# Design review: a nanobody against a Micrococcales phage tail assembly protein

Target, a phage tail assembly protein from Micrococcales (possibly one domain of it): MATRRTSEKPKYQVVDGKLHAQTPEGEIILPLRFKTKLIRAARDIKNGQGDELDQFFYIIDALGDFDTLAVIDELDFVEETTPLVMEFFKAFGEQQRATTGESRASSN

Starting nanobody: QVQLVESGGALVQPGGSLRLSCAASGFDAGYFSRRWYRQAPGKEREWVAGMNALVRSTSYEDSVKGRFTISRDDARNTVYLQMNSLKPEDTAVYYCNVGVLNLYWGQGTQVTVSS

This is the structural model for those sequences.
């Protein structure tokens, strides 16, 4: 299969338990481990009906990471922010599987 | 190709039961919230039940609580809706949904509860 000609960093990569995302507005680095209290609060947004976007911003706001928010605020919502949120949830879920002692191949 | 396929819809008598399935392909749906919605003729689509991505907790619309149960089978990349004590007002097309901003939807499965 053809490979890229450039040696740029991957768009998304988990490094040292953190999600690294390359964006037109800069690199975003997101933690993937959180206290239970924060996760429970994010779950309870909108009486449990919050979507991944609601939960994502609740978490980022609660961490107080204003530098990351500043980068996100400049991103195209559809082309950059939405995929970032999806990758965050995927990376978070993969981290939890590793914590339970086994990485498994997902269904296709 | 991301796909969601609902199945299990049928015609049943009041008080009957059905189990709906939503099989996902093209991605691992287990990372994301999964939700069931329904739409009766002439009505807006309404949320019925959901499974949260962060903690895998479940929640239900008041009119179905205690009667419907959402569950999952990660090995089959599938989410289920067990519907018991069915009533004529449960008649609708049922849809499953996965992902951010409700981007991925199935085509729906018809449930009809005869009066």

The site is largely helical. It combines nonpolar target residues (I39, A42, M86, F89, F92) with charged ones (R43, E52, K90, E94, R97) and a loop carrying Q49 and D51. All three CDRs of the starting binder meet this surface, as does its framework residue W47. Numbering runs sequentially along each chain and follows no antibody scheme.

All structures and binding changes described here are computational predictions, not experimental observations. Each variant is built on, and compared with, the best design so far, called the reference.

## 1. Y31->R

Y31->R, in CDR1 of the binder, is predicted to disfavor binding. The starting tyrosine lies along a target helix, against K90, G93, E94 and R97, and hydrogen-bonds to E94. The arginine variant cannot be placed reliably, so its contacts are unknown. Losing the ring is a plausible cost, as is bringing positive charge near the target's K90 and R97. The starting design remains the reference.

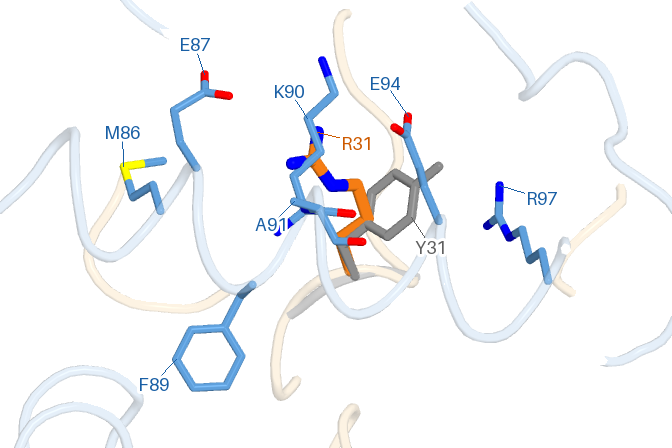
Y31->R laid onto the earlier design's pose, with the old side chain in gray, the new one in orange, and target residues including K90, E94 and R97 in blue. Dashes in these pictures mark polar contacts in a single prediction; the discussion ignores those that don't recur across predictions.

## 2. Y31->E

Relative to the reference, Y31->E makes the predicted interaction weaker. Glutamate could in principle pair with the target's K90 or R97, but it would also sit near the target's acidic E94, and no dependable pose emerges. Since either charge does worse here, the missing aromatic surface is a likelier common cause than charge alone. Y31 stays.

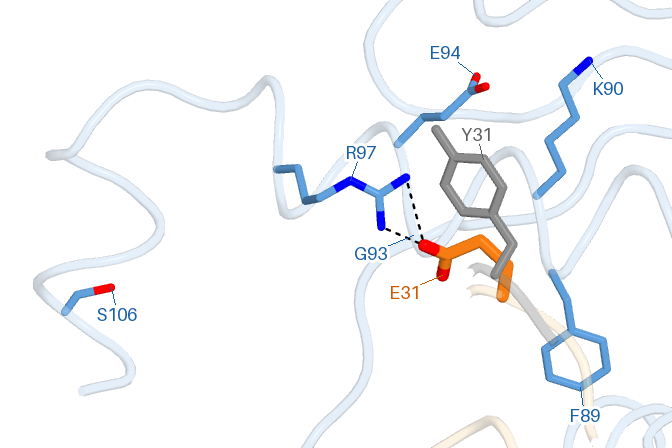
Y31->E beside target residues K90, G93, E94 and R97.

## 3. L54->G

Checked in silico, L54->G looks like a downgrade. This CDR2 leucine nestles among the target's I39, A42, Q55, F89 and F92, a mostly hydrophobic pocket. With glycine, the placement of the binder becomes uncertain. Removing the side chain probably leaves the pocket empty and may also loosen the loop. The change is dropped.

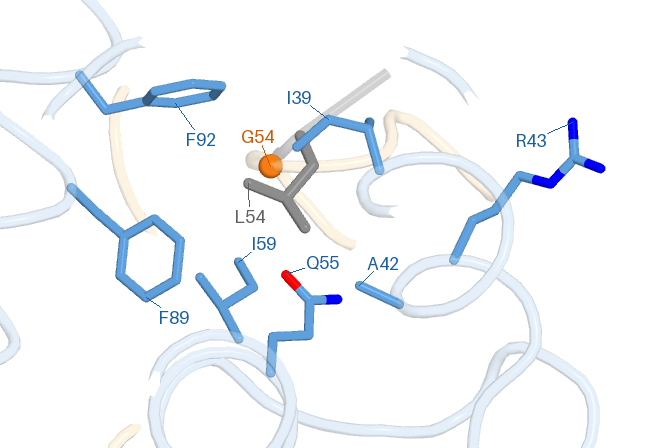
L54->G among target residues I39, A42, Q55, F89 and F92.

## 4. N52->W

N52->W, within the binder's CDR2, disfavors binding in the model. The asparagine rests against target R43 and hydrogen-bonds to target Q55. The tryptophan variant yields no trustworthy arrangement of the complex, but a large, rigid ring is probably hard to fit where a compact polar group sits. The reference is unchanged.

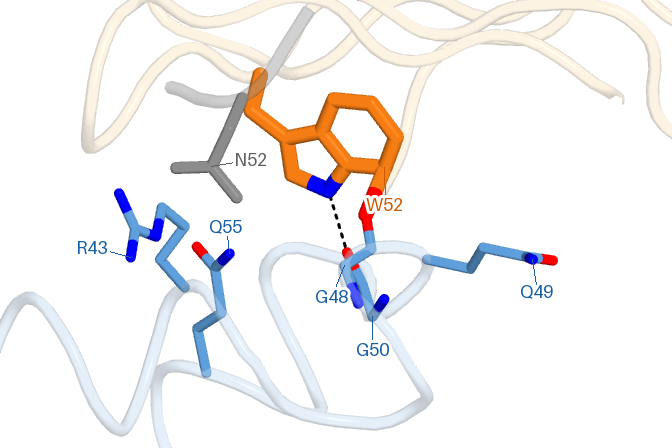
N52->W near target residues R43, Q49 and Q55.

## 5. Y31->I

Compared with the reference, Y31->I weakens the computed interaction. Again there is no reliable pose to inspect. Isoleucine is hydrophobic, but it offers neither a flat ring to lay over target G93 nor a hydroxyl for target E94. With basic, acidic and aliphatic replacements all worse, this stretch of helix appears to suit tyrosine's particular mix of shape and polarity. Y31 is retained.

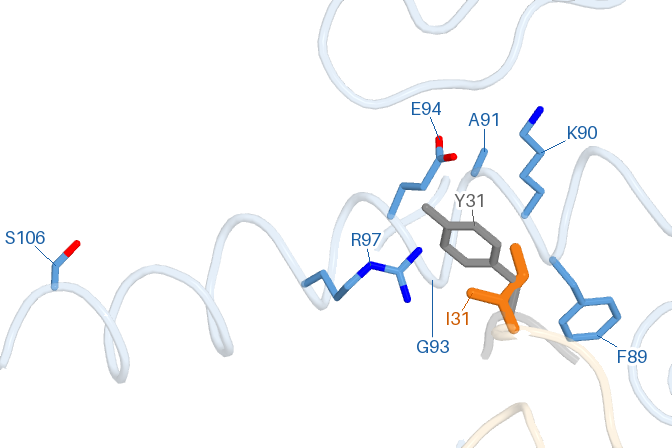
Y31->I with target residues K90, G93, E94 and R97.

## 6. F32->N

In silico, F32->N looks like a wash. The CDR1 phenylalanine leans on the target's M86 and F89, whereas asparagine only grazes target E52 and M86. Binder Y31 also loses its hydrogen bond to target E94. In exchange, binder D28 forms a salt bridge with target R104, and binder A53 meets target E52. These gains may offset the losses, so a neutral result need not mean that the position is unimportant. The reference keeps F32.

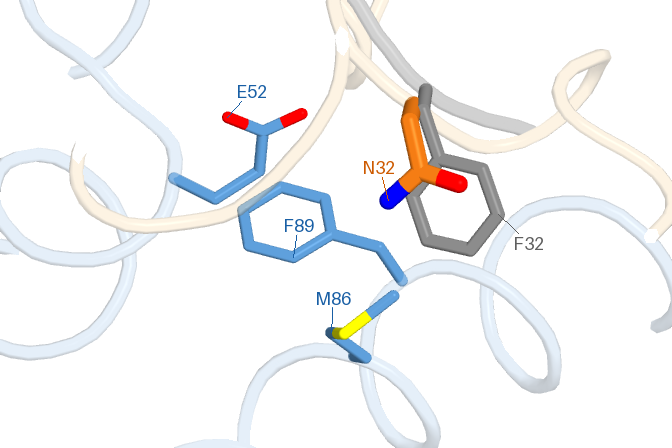
F32->N beside target residues E52, M86 and F89.

## 7. G30->I

G30->I, in CDR1, is predicted to favor binding. Glycine has no consistent contact with the target, and isoleucine just brushes target R97. So light a touch hardly explains the gain, although replacing a flexible glycine may help to restrain the loop. This variant becomes the reference.

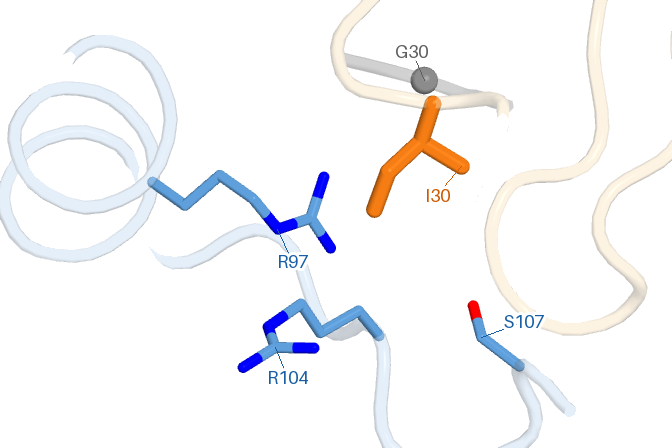
G30->I near target residues R97, R104 and S107.

## 8. L54->Y

Relative to the new reference, L54->Y makes the predicted interaction much weaker. Leucine here contacts the target's A42, Q55, F89 and F92, while the tyrosine variant settles into no convincing pose. Tyrosine is longer, more rigid and polar at its tip. Taken with the glycine result, this suggests a pocket that needs filling but has limited room. L54 stays.

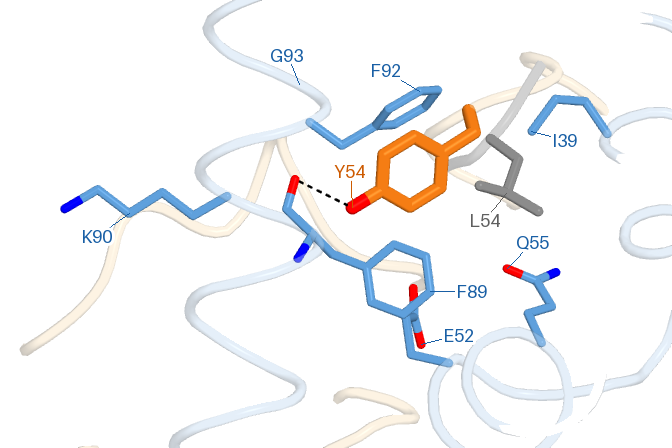
L54->Y among target residues I39, Q55, F89 and F92.

## 9. F32->Y

Checked computationally, F32->Y looks like an upgrade. The ring keeps its contacts with the target's E52, M86 and F89, and the residue now hydrogen-bonds to the backbone of M86. The added hydroxyl plausibly supplies a polar anchor without giving up aromatic packing. The binder's pose also moves, so that bond may not account for the whole gain. Y32 joins I30 in the reference.

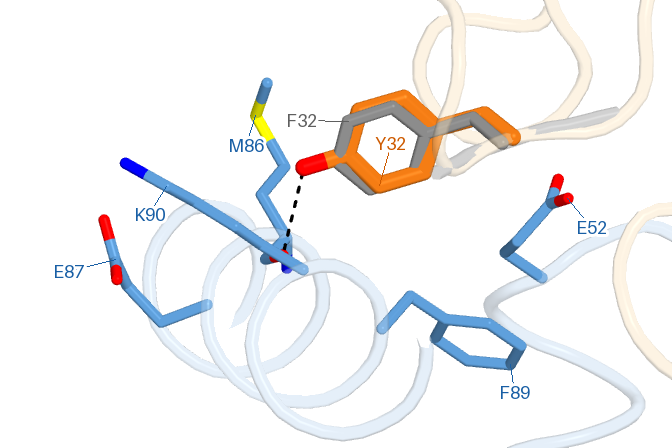
F32->Y with target residues E52, M86 and F89.

## 10. G99->F

G99->F, in the binder's CDR3, is predicted to disfavor binding strongly. Glycine lies just within reach of the target's D51 and E52, and phenylalanine only skims E52. The larger effects fall on its neighbors: binder V100 loses its backbone hydrogen bond to target E52, and binder N102 loses its bond to target D51. Binder L101 gains contact with target L53 and F77, evidently without making up the loss. The ring probably displaces CDR3 from the acidic residues, and the change is discarded.

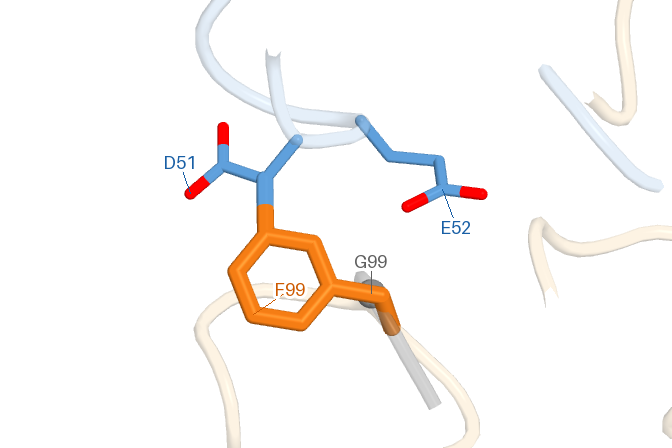
G99->F beside target residues D51 and E52.

## 11. T58->P

Against the reference, T58->P makes the modelled interaction stronger. Neither residue at this CDR2 position has a lasting contact with the target, so the effect seems indirect. Nearby, binder N52 recovers the contact with target R43 and the hydrogen bond to target Q55 seen in the starting design. Proline restricts the backbone and may hold CDR2 in a more suitable shape. P58 is carried forward.

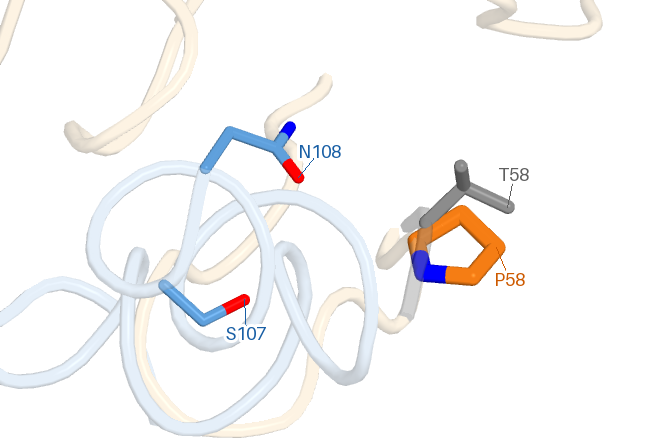
T58->P with target residues S107 and N108.

## 12. S33->R + R56->W + G99->R

In silico, S33->R + R56->W + G99->R looks like a major downgrade. In CDR1, R33 keeps the backbone hydrogen bond to target E52 but loses serine's side-chain bond to it, instead bonding to the backbone of target G48 and G50 and resting on Q49. In CDR2, W56 removes a positive charge from beside target R97 but finds no stable contact of its own. In CDR3, R99 turns glycine's faint contact with target D51 into a salt bridge.

Meanwhile, the hydrogen bonds from binder N52 to target Q55 and from binder N102 to target D51 disappear. Bulk at position 99 is a suspect, given the phenylalanine result, but the effects of these changes cannot be separated. None is kept.

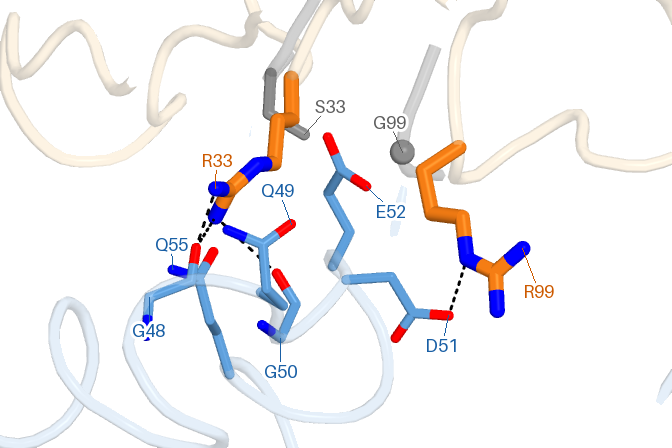
S33->R + G99->R near target residues G48, Q49, G50, D51 and E52.

## 13. S57->Y

S57->Y, within CDR2, disfavors binding in the prediction. Serine makes glancing contact with target R43. An aromatic ring can stack against arginine, but this tyrosine does not engage the target in any sustained way. The small loss of contact explains little of the result. The reference keeps S57.

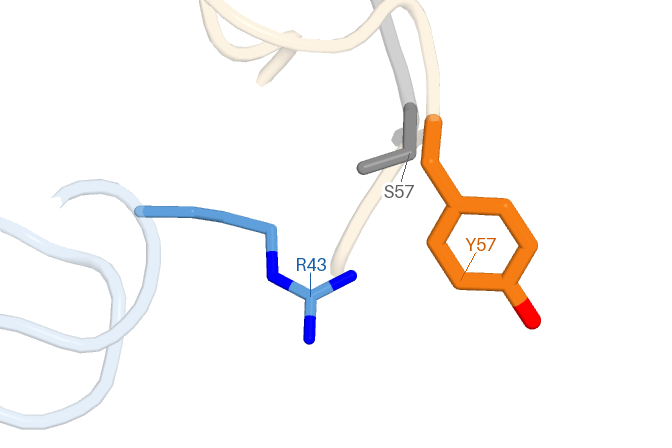
S57->Y with target residue R43.

## 14. R35->H

Relative to the reference, R35->H makes the computed interaction weaker. The CDR1 arginine reaches the target's loop, hydrogen-bonding to the backbone of Q49 and G50 and lying against D51. Histidine maintains none of this. It is shorter and mostly uncharged at neutral pH, so it probably lacks both the reach and the attraction to this acidic region. R35 stays.

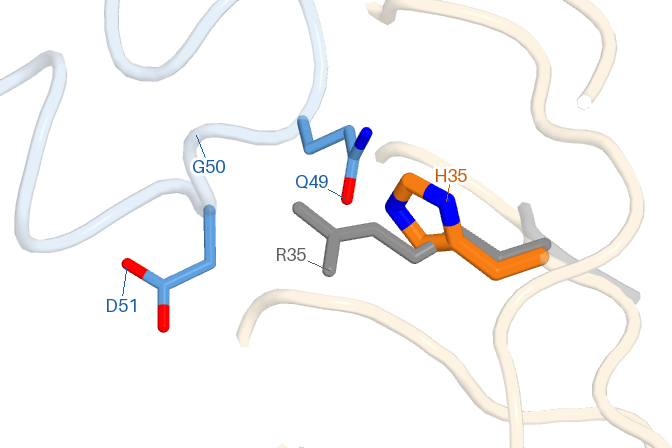
R35->H near target residues Q49, G50 and D51.

## 15. N52->S + V55->D + S57->Y

Checked in silico, N52->S + V55->D + S57->Y looks like an upgrade. These CDR2 changes all surround target R43. Where V55 simply rests against that arginine, D55 adds a salt bridge to it and also contacts target I39. Y57 now lies against R43 too. S52 gives up asparagine's hydrogen bond to target Q55 and retains only light contact with Q55 and R43, while binder L54 extends its packing to target R43 and I59.

S57->Y alone is unfavorable, so its effect may depend on its neighbors: the smaller S52 could make room while D55 holds the arginine in place. The salt bridge is an attractive explanation for the gain, but no variant isolates it. All three changes enter the reference.

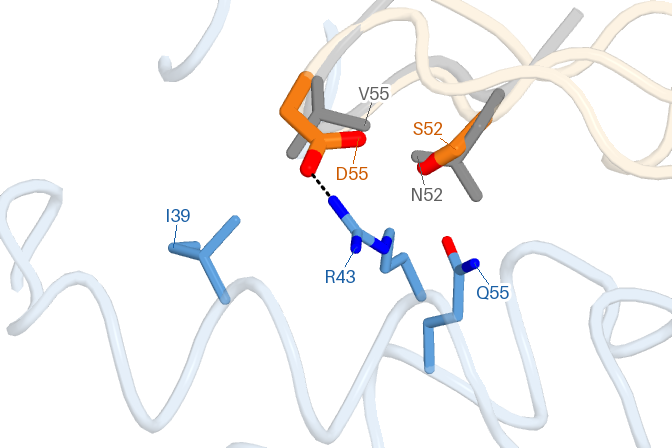
V55->D + N52->S with target residues I39, R43 and Q55.

## 16. Y32->W

Y32->W, in CDR1, is expected to disfavor binding strongly. Tryptophan still meets the target's M86 and F89, but loses tyrosine's contact with target E52 and its hydrogen bond to the M86 backbone. The hydrogen bonds from binder V100 to target E52 and from binder N102 to target D51 also go, as they do with G99->F.

New contacts appear between binder I30 and target R97 and between binder V100 and target L53, along with a salt bridge from binder R35 to target E52. The larger ring seems to force a rearrangement that costs more than these return. Y32 is retained.

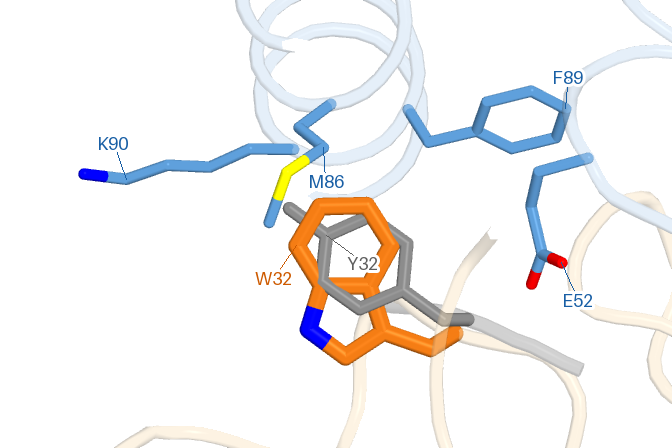
Y32->W beside target residues E52, M86, F89 and K90.

## 17. Y32->F + A53->G + Y57->T

Compared with the reference, Y32->F + A53->G + Y57->T makes the predicted interaction much weaker. F32 preserves the ring contacts but lacks the bond to the backbone of target M86. G53 loses alanine's contact with target F89 and only grazes target E52. T57 still meets target R43 and even hydrogen-bonds to it.

Binder L54 also loses contact with target I59, and binder D55 with target I39, suggesting that CDR2 sits less snugly. Reversing the favorable F32->Y probably contributes, but each change's share is unknown. The reference stands.

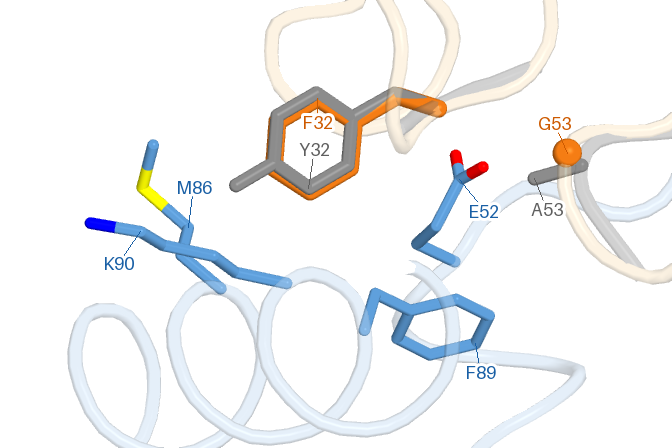
Y32->F + A53->G near target residues E52, M86 and F89.

## The final design

The best design is variant 15, which carries G30->I + F32->Y + N52->S + V55->D + S57->Y + T58->P. It is predicted to bind far better than the starting nanobody, and its interface is modelled with confidence.

Final sequence: QVQLVESGGALVQPGGSLRLSCAASGFDAIYYSRRWYRQAPGKEREWVAGMSALDRYPSYEDSVKGRFTISRDDARNTVYLQMNSLKPEDTAVYYCNVGVLNLYWGQGTQVTVSS

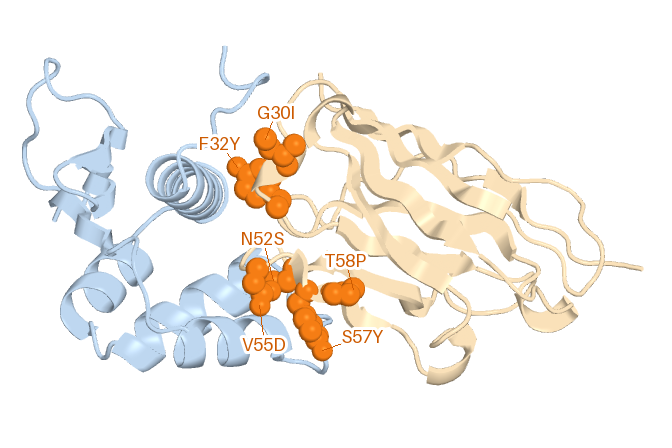
The whole final complex, with the target in pale blue, the binder in pale orange, and side chains that differ from the start as orange spheres.

## What this target wants from a binder

Along the target helix from M86 to R97, the predictions favor tyrosines at binder positions 31 and 32, each combining ring packing with a hydrogen bond. In the pocket around target I39, F89 and F92, they favor a medium-sized aliphatic side chain, leucine at binder position 54, with binder A53 alongside. Around target R43, the binder's small S52, acidic D55 and aromatic Y57 are supported as a set.

The target's acidic D51 and E52 appear best served by hydrogen bonds from binder S33, N102 and the V100 backbone, with glycine leaving room at position 99. Arginine is preferred to histidine at binder position 35, although it is not among the final design's main contacts. Binder I30 and P58 help with little or no direct contact, possibly by shaping their loops.

The predictions argue against replacing binder Y31 with a charged or aliphatic residue, swapping L54 for glycine or tyrosine, placing tryptophan at 32 or 52, and adding bulk at 99. Several of the poorest variants gain new contacts while breaking hydrogen bonds to target D51 and E52, so the models favor changes that leave those bonds intact.